Fitting a minibinder to a strand edge of a metal uptake regulator

An exposed strand edge poses a double chemical problem. Its backbone needs hydrogen-bond partners, while the side chains around it mix greasy surface with charge. Here that site belongs to an Fe2+ or Zn2+ uptake regulation protein from Sphingobacteriaceae, and the binder is a 69-residue miniprotein. All structures, and all verdicts on binding, come from computation rather than measurement.

Target sequence: MERSSEILKENYIRPTRLRVQVLNILISSEQSFSSTEMRHYFEEVQDRVTIYRILNLLYEAGILERTVDTDGAIRYFYCAKNTTLSPSFRCLSCGMIAQLSPLPDFYQYELGKYQVDRAVLLFSGICEDCKNKELT

Starting binder sequence: GRTMFVITARFINKDGDIIDMYLELIAKKNPEKVKNLYFRIYEYHKSELEKQGYRLIGYRFTEEEIPDN

Predicted starting complex, target first:
């Protein structure tokens, strides 16, 4: 919650409660979401396009990444940037997103010294579950 | 301006499994020091993949100046 508010402020986005909640869901769940899927986390959304607008705002600001999945849906996910570099893995077959172990502390400390605006480390491949299905 | 560093690398293991690595870093200040740190991060992950039986089969490094945001 506090981290999500700080990320929004660092990107010059007013941290409204709904914007903070959306970003927090993406960070804490470590999953990708379409706007329809994200809506399930909210009891009362009067305007169904509001979630889509927030996701797109966060994507345009560079906070989220997005992909078009095999079902045709656009899904958004959080990829850590300047403050803590943790590698992400995306399975090209099933679309799962996993946050891998952070870089050793030495590299995190060194990155903090140099005012890095954007840091992305992404691995892509086929996850073990999908490889096991291919073998059977 | 800022300096953008990008490495793309492709790795393969003995079973033919492919892992692609994308490493991007945008430096606002001290681009030469940041570049050195960047290559050390790349080498760390390359070494970890090699321990898992992967080998490098494709590599590209680009460096370009981009406008301030």
């Amino acid at each position: 919650m506090e981290r999500s508010s700080e990320i929004l402020k660092e990107n010059y986005i007013r941290p409204t409660r709904l914007r903070v909640q959306v970003l927090n869901i993406l960070i804490s769940s470590e999953q990708s979401f379409s706007s329809t899927e994200m809506r399930h986390y909210f009891e009362e959304v009067q305007d169904r396009v509001t979630i889509y607008r927030i996701l797109n705002l966060l994507y345009e600001a560079g906070i989220l990444e997005r992909t078009v999945d095999t079902d045709g849906a656009i899904r958004y996910f959080y990829c850590a940037k300047n403050t803590t570099l943790s590698p992400s893995f995306r399975c090209l077959s099933c679309g799962m997103i996993a946050q891998l172990s952070p870089l050793p502390d030495f590299y995190q400390y060194e990155l903090g010294k140099y005012q890095v605006d954007r840091a992305v480390l992404l691995f892509s491949g086929i996850c073990e579950d999908c490889k096991n299905k291919e073998l059977t | 301006g800022r300096t953008m560093f990008v490495i793309t690398a492709r790795f393969i293991n003995k079973d033919g499994d492919i892992i692609d690595m994308y490493l991007e870093l945008i430096a606002k200040k001290n681009p030469e020091k940041v570049k050195n740190l960047y290559f050390r991060i790349y080498e760390y992950h390359k070494s970890e993949l090699e321990k898992q039986g992967y080998r490098l089969i494709g590599y590209r490094f680009t460096e370009e100046e981009i406008p301030d945001n």

The binder lays its second strand along target residues D117 to S124 and rests its first helix against the region from L103 to Y114. Each mutant is made from the working design, the best so far. Replacements always refer to the binder, and their contact partners to the target.

The first mutant is R2E/D20S. R2, on the binder's first strand, forms a salt bridge with D117, and D20, on the second, pairs with S124 through the backbone. With both replacements, the binder plausibly binds worse in the model. S20 keeps the backbone bond, but E2 puts a negative charge beside D117. Repulsion is a likely cause, though neither change is tested alone.

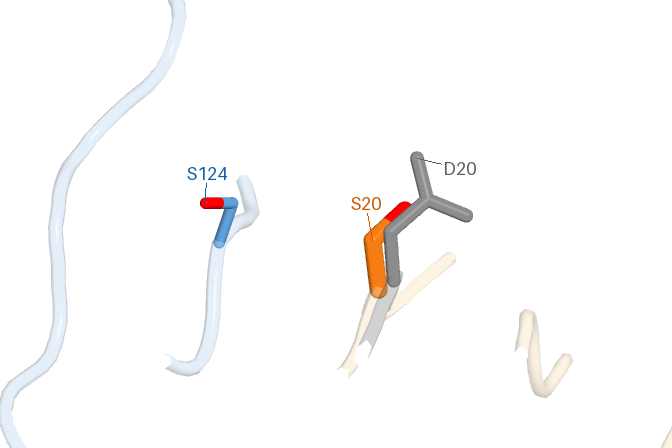
D20S beside target S124, with the old side chain gray, the new one orange and target residues blue. These views use one predicted model apiece and draw its polar contacts as dashes; some don't hold up in repeat predictions, and the text doesn't count them.

D17L/L23I alters the pairing strand, where D17 makes a salt bridge with K131 and L23 lies against L121. The pair would seem to leave predicted affinity lower. L17 offers K131 only nonpolar contact, and although I23 still meets L121, binder residues M21 and H45 no longer do. Either change could be responsible.

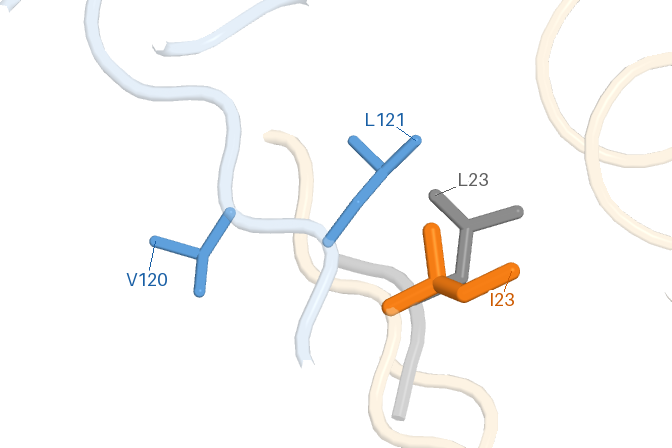
L23I with target V120 and L121.

I41L changes a helix residue that touches L103, Y107 and L111. In the prediction, this mutant appears to match the working design, which stays unchanged. L41 retains only Y107, so a similarly sized hydrocarbon may suffice even with a different fit.

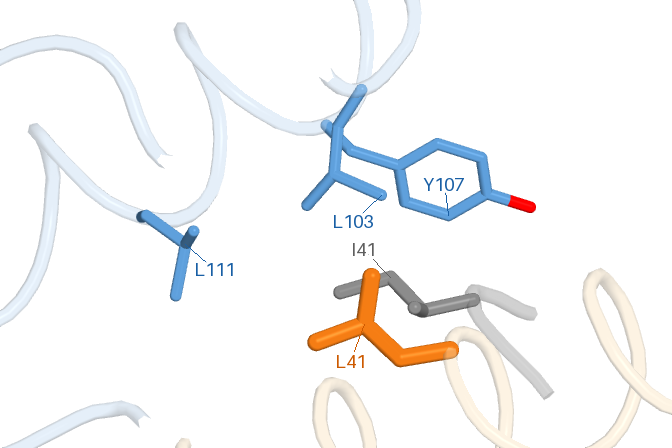
I41L with target L103, Y107 and L111.

L25H/R40K replaces a strand leucine touching V116 and a helix arginine resting against F106. The computed bottom line is that binding is about the same. H25 merely grazes V116, R118 and A119, and K40 grazes Y107. New contacts from binder N30 to Y114 and binder Y38 to L111 may compensate.

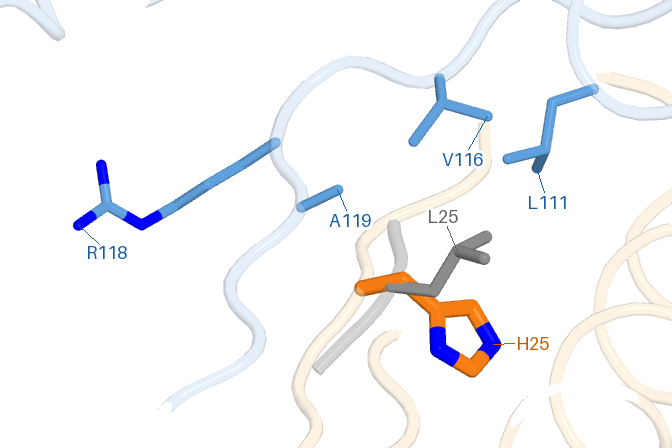
L25H with target L111, V116, R118 and A119.

D17V changes only the aspartate paired with K131. For this variant, predicted affinity falls relative to the working design. V17 hardly reaches the lysine. Valine has neither charge nor a side-chain hydrogen-bonding group, so it probably makes a poor neighbor for an ammonium group.

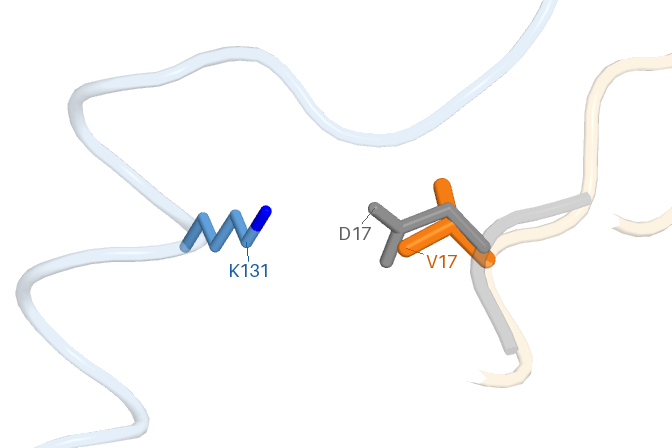
D17V with target K131.

In M21F/E24D, the original methionine covers L121 and F123, while the glutamate forms a salt bridge with R118 and a backbone bond with V120. Together these replacements are a predicted setback. F21 keeps both partners and D24 still bonds to V120, but the salt bridge disappears. Aspartate may be too short to reach R118, although the bulkier phenylalanine could also contribute.

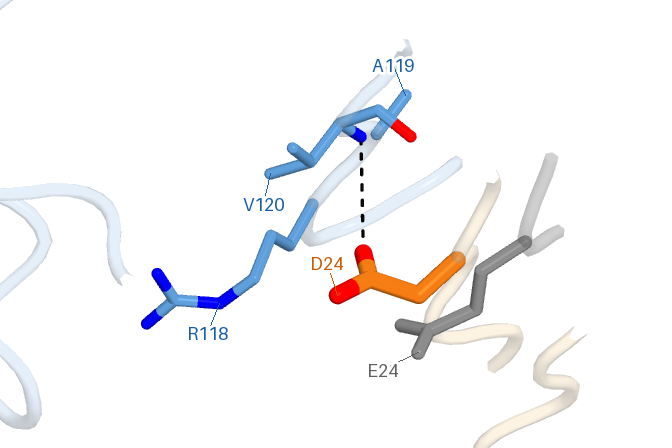
E24D with target R118, A119 and V120.

A27T/K29R sits where the pairing strand runs into a loop. A27 has no consistent target contact, and K29 only brushes Q115. This mutant plausibly binds better in the model and becomes the working design. T27 lies lightly against Y114 through D117, R29 hydrogen-bonds to Q115, and binder N30 now meets Y114, while K28 gives up some packing. The loop may be seated more favorably, but this comparison cannot divide the credit.

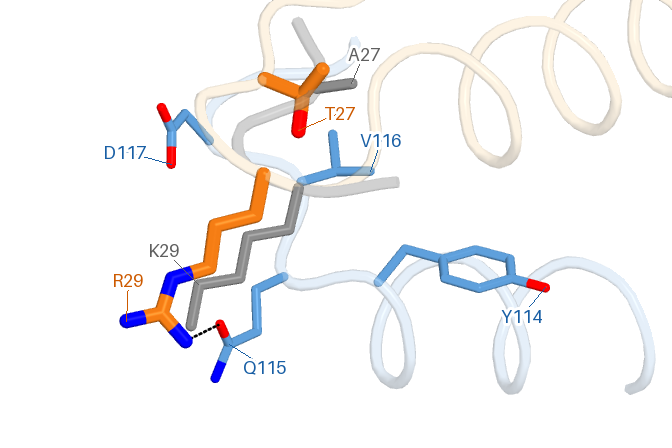
A27T and K29R with target Y114, Q115, V116 and D117.

R29L replaces the arginine that hydrogen-bonds to Q115. Predicted affinity would seem to stay about where it was, and R29 is retained. Leucine simply leans against Q115, suggesting that the hydrogen bond is dispensable.

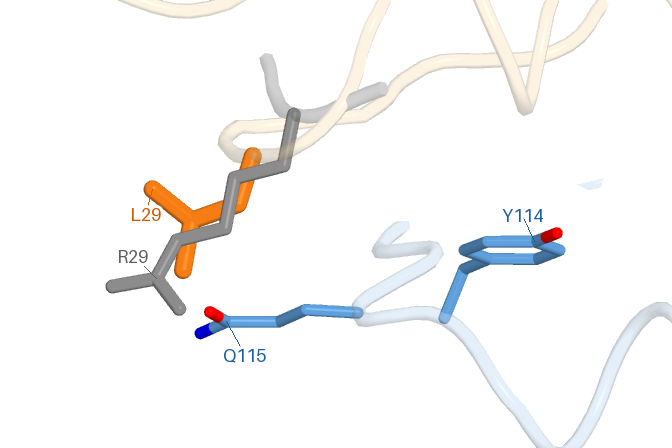
R29L with target Y114 and Q115.

I41S returns to the helix isoleucine touching L103, Y107 and L111. The modelled binder appears to underperform the working design by a wide margin. S41 still meets Y107, but nearby contacts go, including binder Y44 with Y107 and M21 with L121. Leucine also kept only Y107, so the difference probably lies in nonpolar bulk: a small, polar serine would leave this space poorly filled.

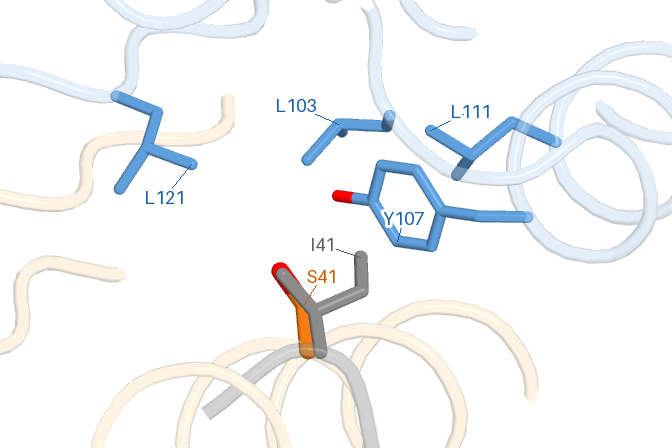
I41S with target L103, Y107, L111 and L121.

R29K restores the original lysine in place of the arginine bonded to Q115, leaving T27 in place. The computed bottom line is essentially unaffected binding, so R29 stays. K29 makes only glancing contact with Q115. Since lysine and leucine both serve here, the earlier gain most likely comes from A27T.

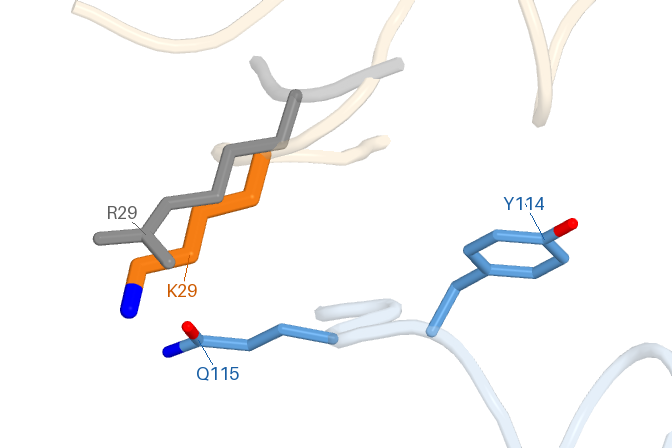
R29K with target Y114 and Q115.

H45S replaces a helix histidine that contacts L103, L121 and F123. Predicted affinity rises, and this mutant becomes the working design, carrying A27T/K29R/H45S. S45 only skims those residues, while binder L25 gains contact with L111 and I41 loses it. The contacts alone do not explain the gain. One possibility is that a bulky, polar imidazole fits this greasy patch poorly and serine relieves the crowding.

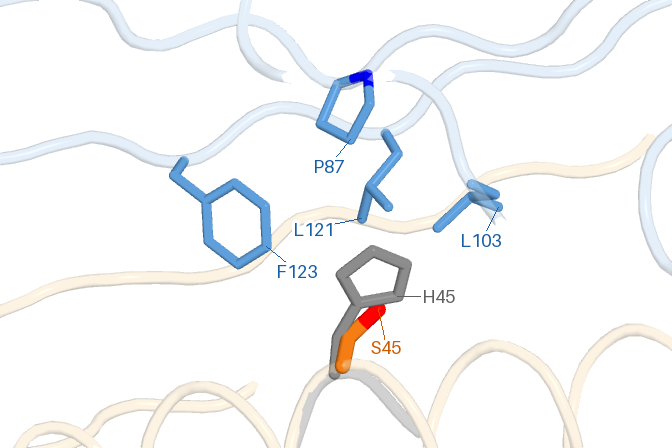
H45S with target P87, L103, L121 and F123.

D17N/N30Y changes the salt-bridge partner of K131 and a loop asparagine that touches Y114 and hydrogen-bonds to its backbone. The pair is predicted to be a neutral change and is not kept. N17 is only marginally in contact with K131, and Y30 lies against Y114 without the hydrogen bond. Aromatic contact may stand in for that bond.

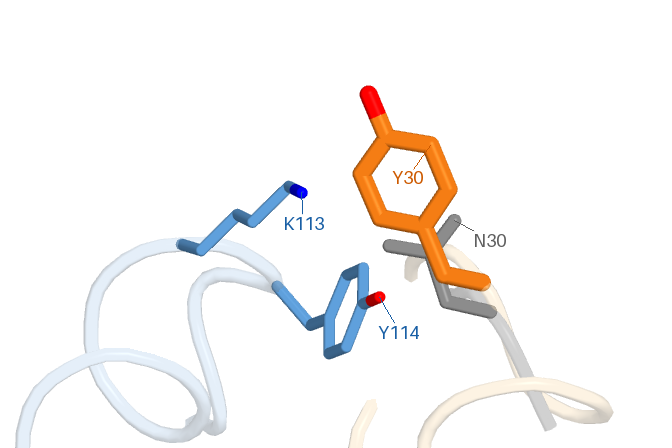
N30Y with target K113 and Y114.

L25K/N30D replaces the leucine now nestled among L111, V116 and A119, along with the asparagine bonded to Y114. This mutant plausibly binds far worse in the model. K25 keeps only V116, D30 has no stable partner, and binder K28 loses its backbone bond to D117. Earlier mutants tolerated histidine at 25 and tyrosine at 30, so introducing charge is a reasonable suspect. Lysine is costly to bury, and aspartate cannot donate a hydrogen bond as asparagine does, but the two effects are not separated.

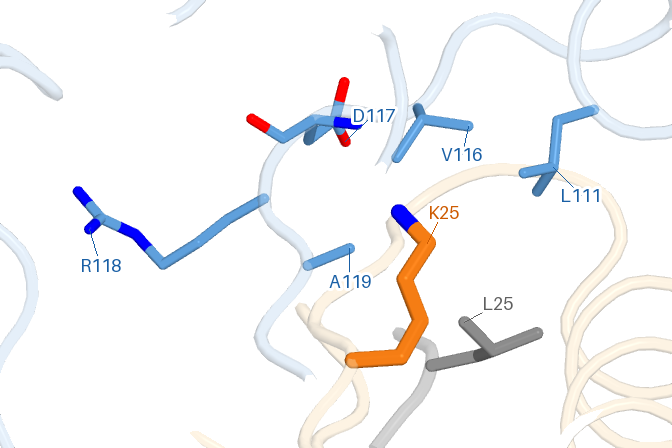
L25K with target L111, V116, D117, R118 and A119.

D17N on its own swaps the carboxylate paired with K131 for an amide. It would seem to leave predicted affinity about level, and D17 stays. N17 scarcely contacts K131, so the salt bridge looks optional. Set beside the valine result, this suggests that polarity or shape matters more than charge, although the two were tested in different working designs.

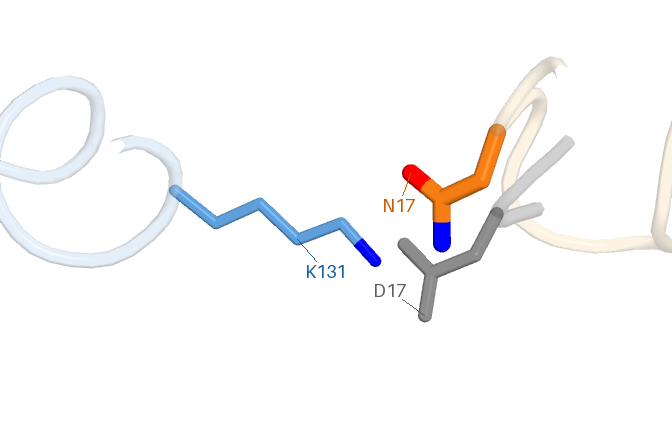
D17N with target K131.

L23F enlarges the strand residue lying against L121. The mutant appears to match the working design in the prediction and is not adopted. F23 keeps L121 and also reaches L85, while binder L25 loses L111 and A119. There seems to be room for a ring, with gains and losses perhaps cancelling.

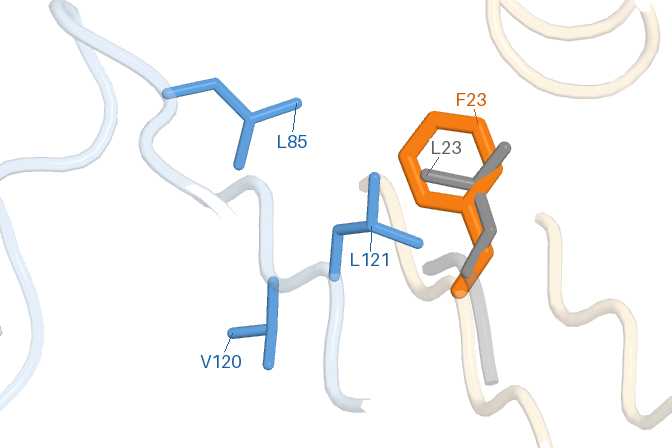
L23F with target L85, V120 and L121.

M21L/R29K replaces the methionine over L121 and F123 and the arginine bonded to Q115. The computed bottom line is little change in binding, so the working design stands. L21 keeps both hydrophobic partners, and this time K29 hydrogen-bonds to Q115. Each replacement probably preserves enough of the original chemistry.

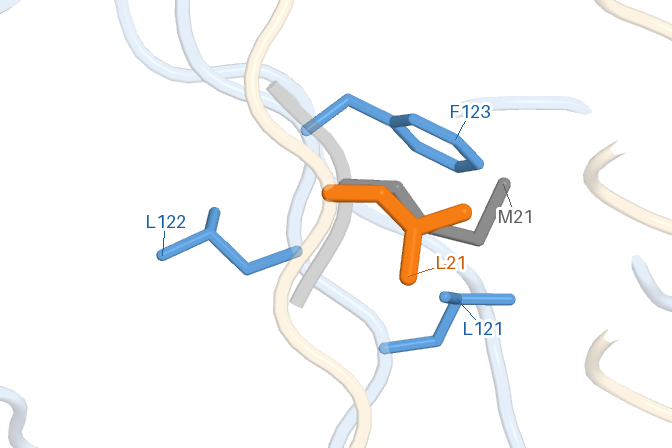
M21L with target L121, L122 and F123.

D17S/E24P changes the strand residues that form salt bridges with K131 and R118, the latter also pairing with the V120 backbone. Predicted affinity falls. S17 hydrogen-bonds to K131, and P24 keeps a backbone bond to V120, but both salt bridges are gone. Proline lacks an amide hydrogen and suits strand pairing poorly. Since position 17 can do without its charge, E24P is the likelier culprit, though it is not isolated.

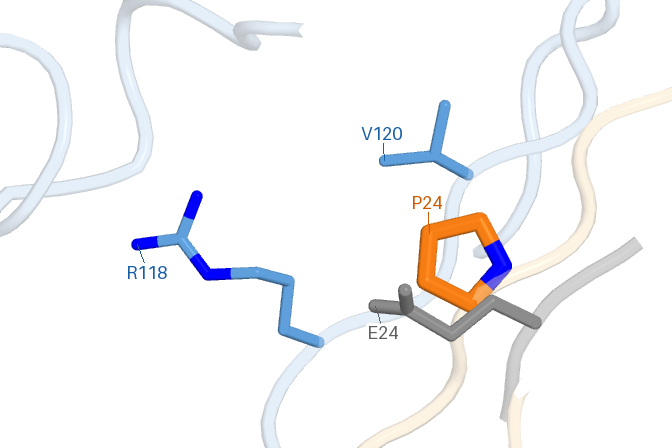
E24P with target R118 and V120.

The best design overall is A27T/K29R/H45S. It is predicted to bind far better than the starting binder, and its interface is modelled with confidence.

Final binder sequence: GRTMFVITARFINKDGDIIDMYLELITKRNPEKVKNLYFRIYEYSKSELEKQGYRLIGYRFTEEEIPDN

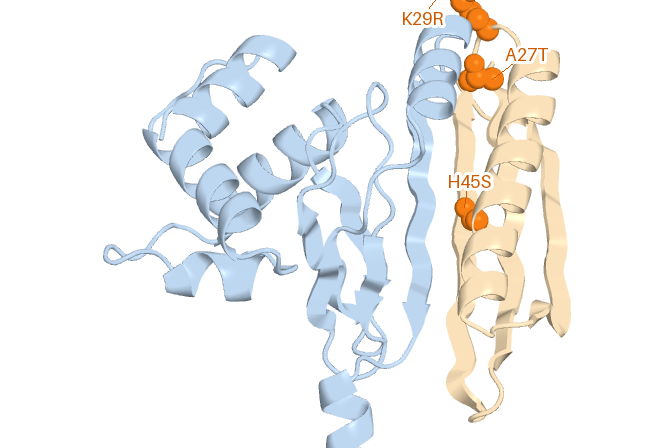
The final complex, with the target pale blue, the binder pale orange and side chains that differ from the start as orange spheres.

The predictions favor a binder that pairs with the target's strand and covers the greasy surface beside it. Binder positions 20, 22, 24 and 26 supply backbone bonds to S124, L122, V120, R118 and D117. Nonpolar side chains at 19, 21, 23 and 25 cover F123, L121, V116 and L111, with leucine acceptable at 21 and phenylalanine at 23. On the helix, L37 and Y44 flank position 41, which needs a substantial hydrocarbon such as isoleucine or leucine. Position 45 does better with a small serine than with histidine.

Around that core, the predictions favor threonine at 27, aspartate or asparagine at 17 near K131, and glutamate at 24 to reach R118. Position 29 is permissive. The clearest things to avoid are serine at 41 and valine at 17. On the weaker evidence of paired replacements, also avoid an acidic residue at 2 beside D117, aspartate or proline at 24, and the combination of lysine at 25 with aspartate at 30.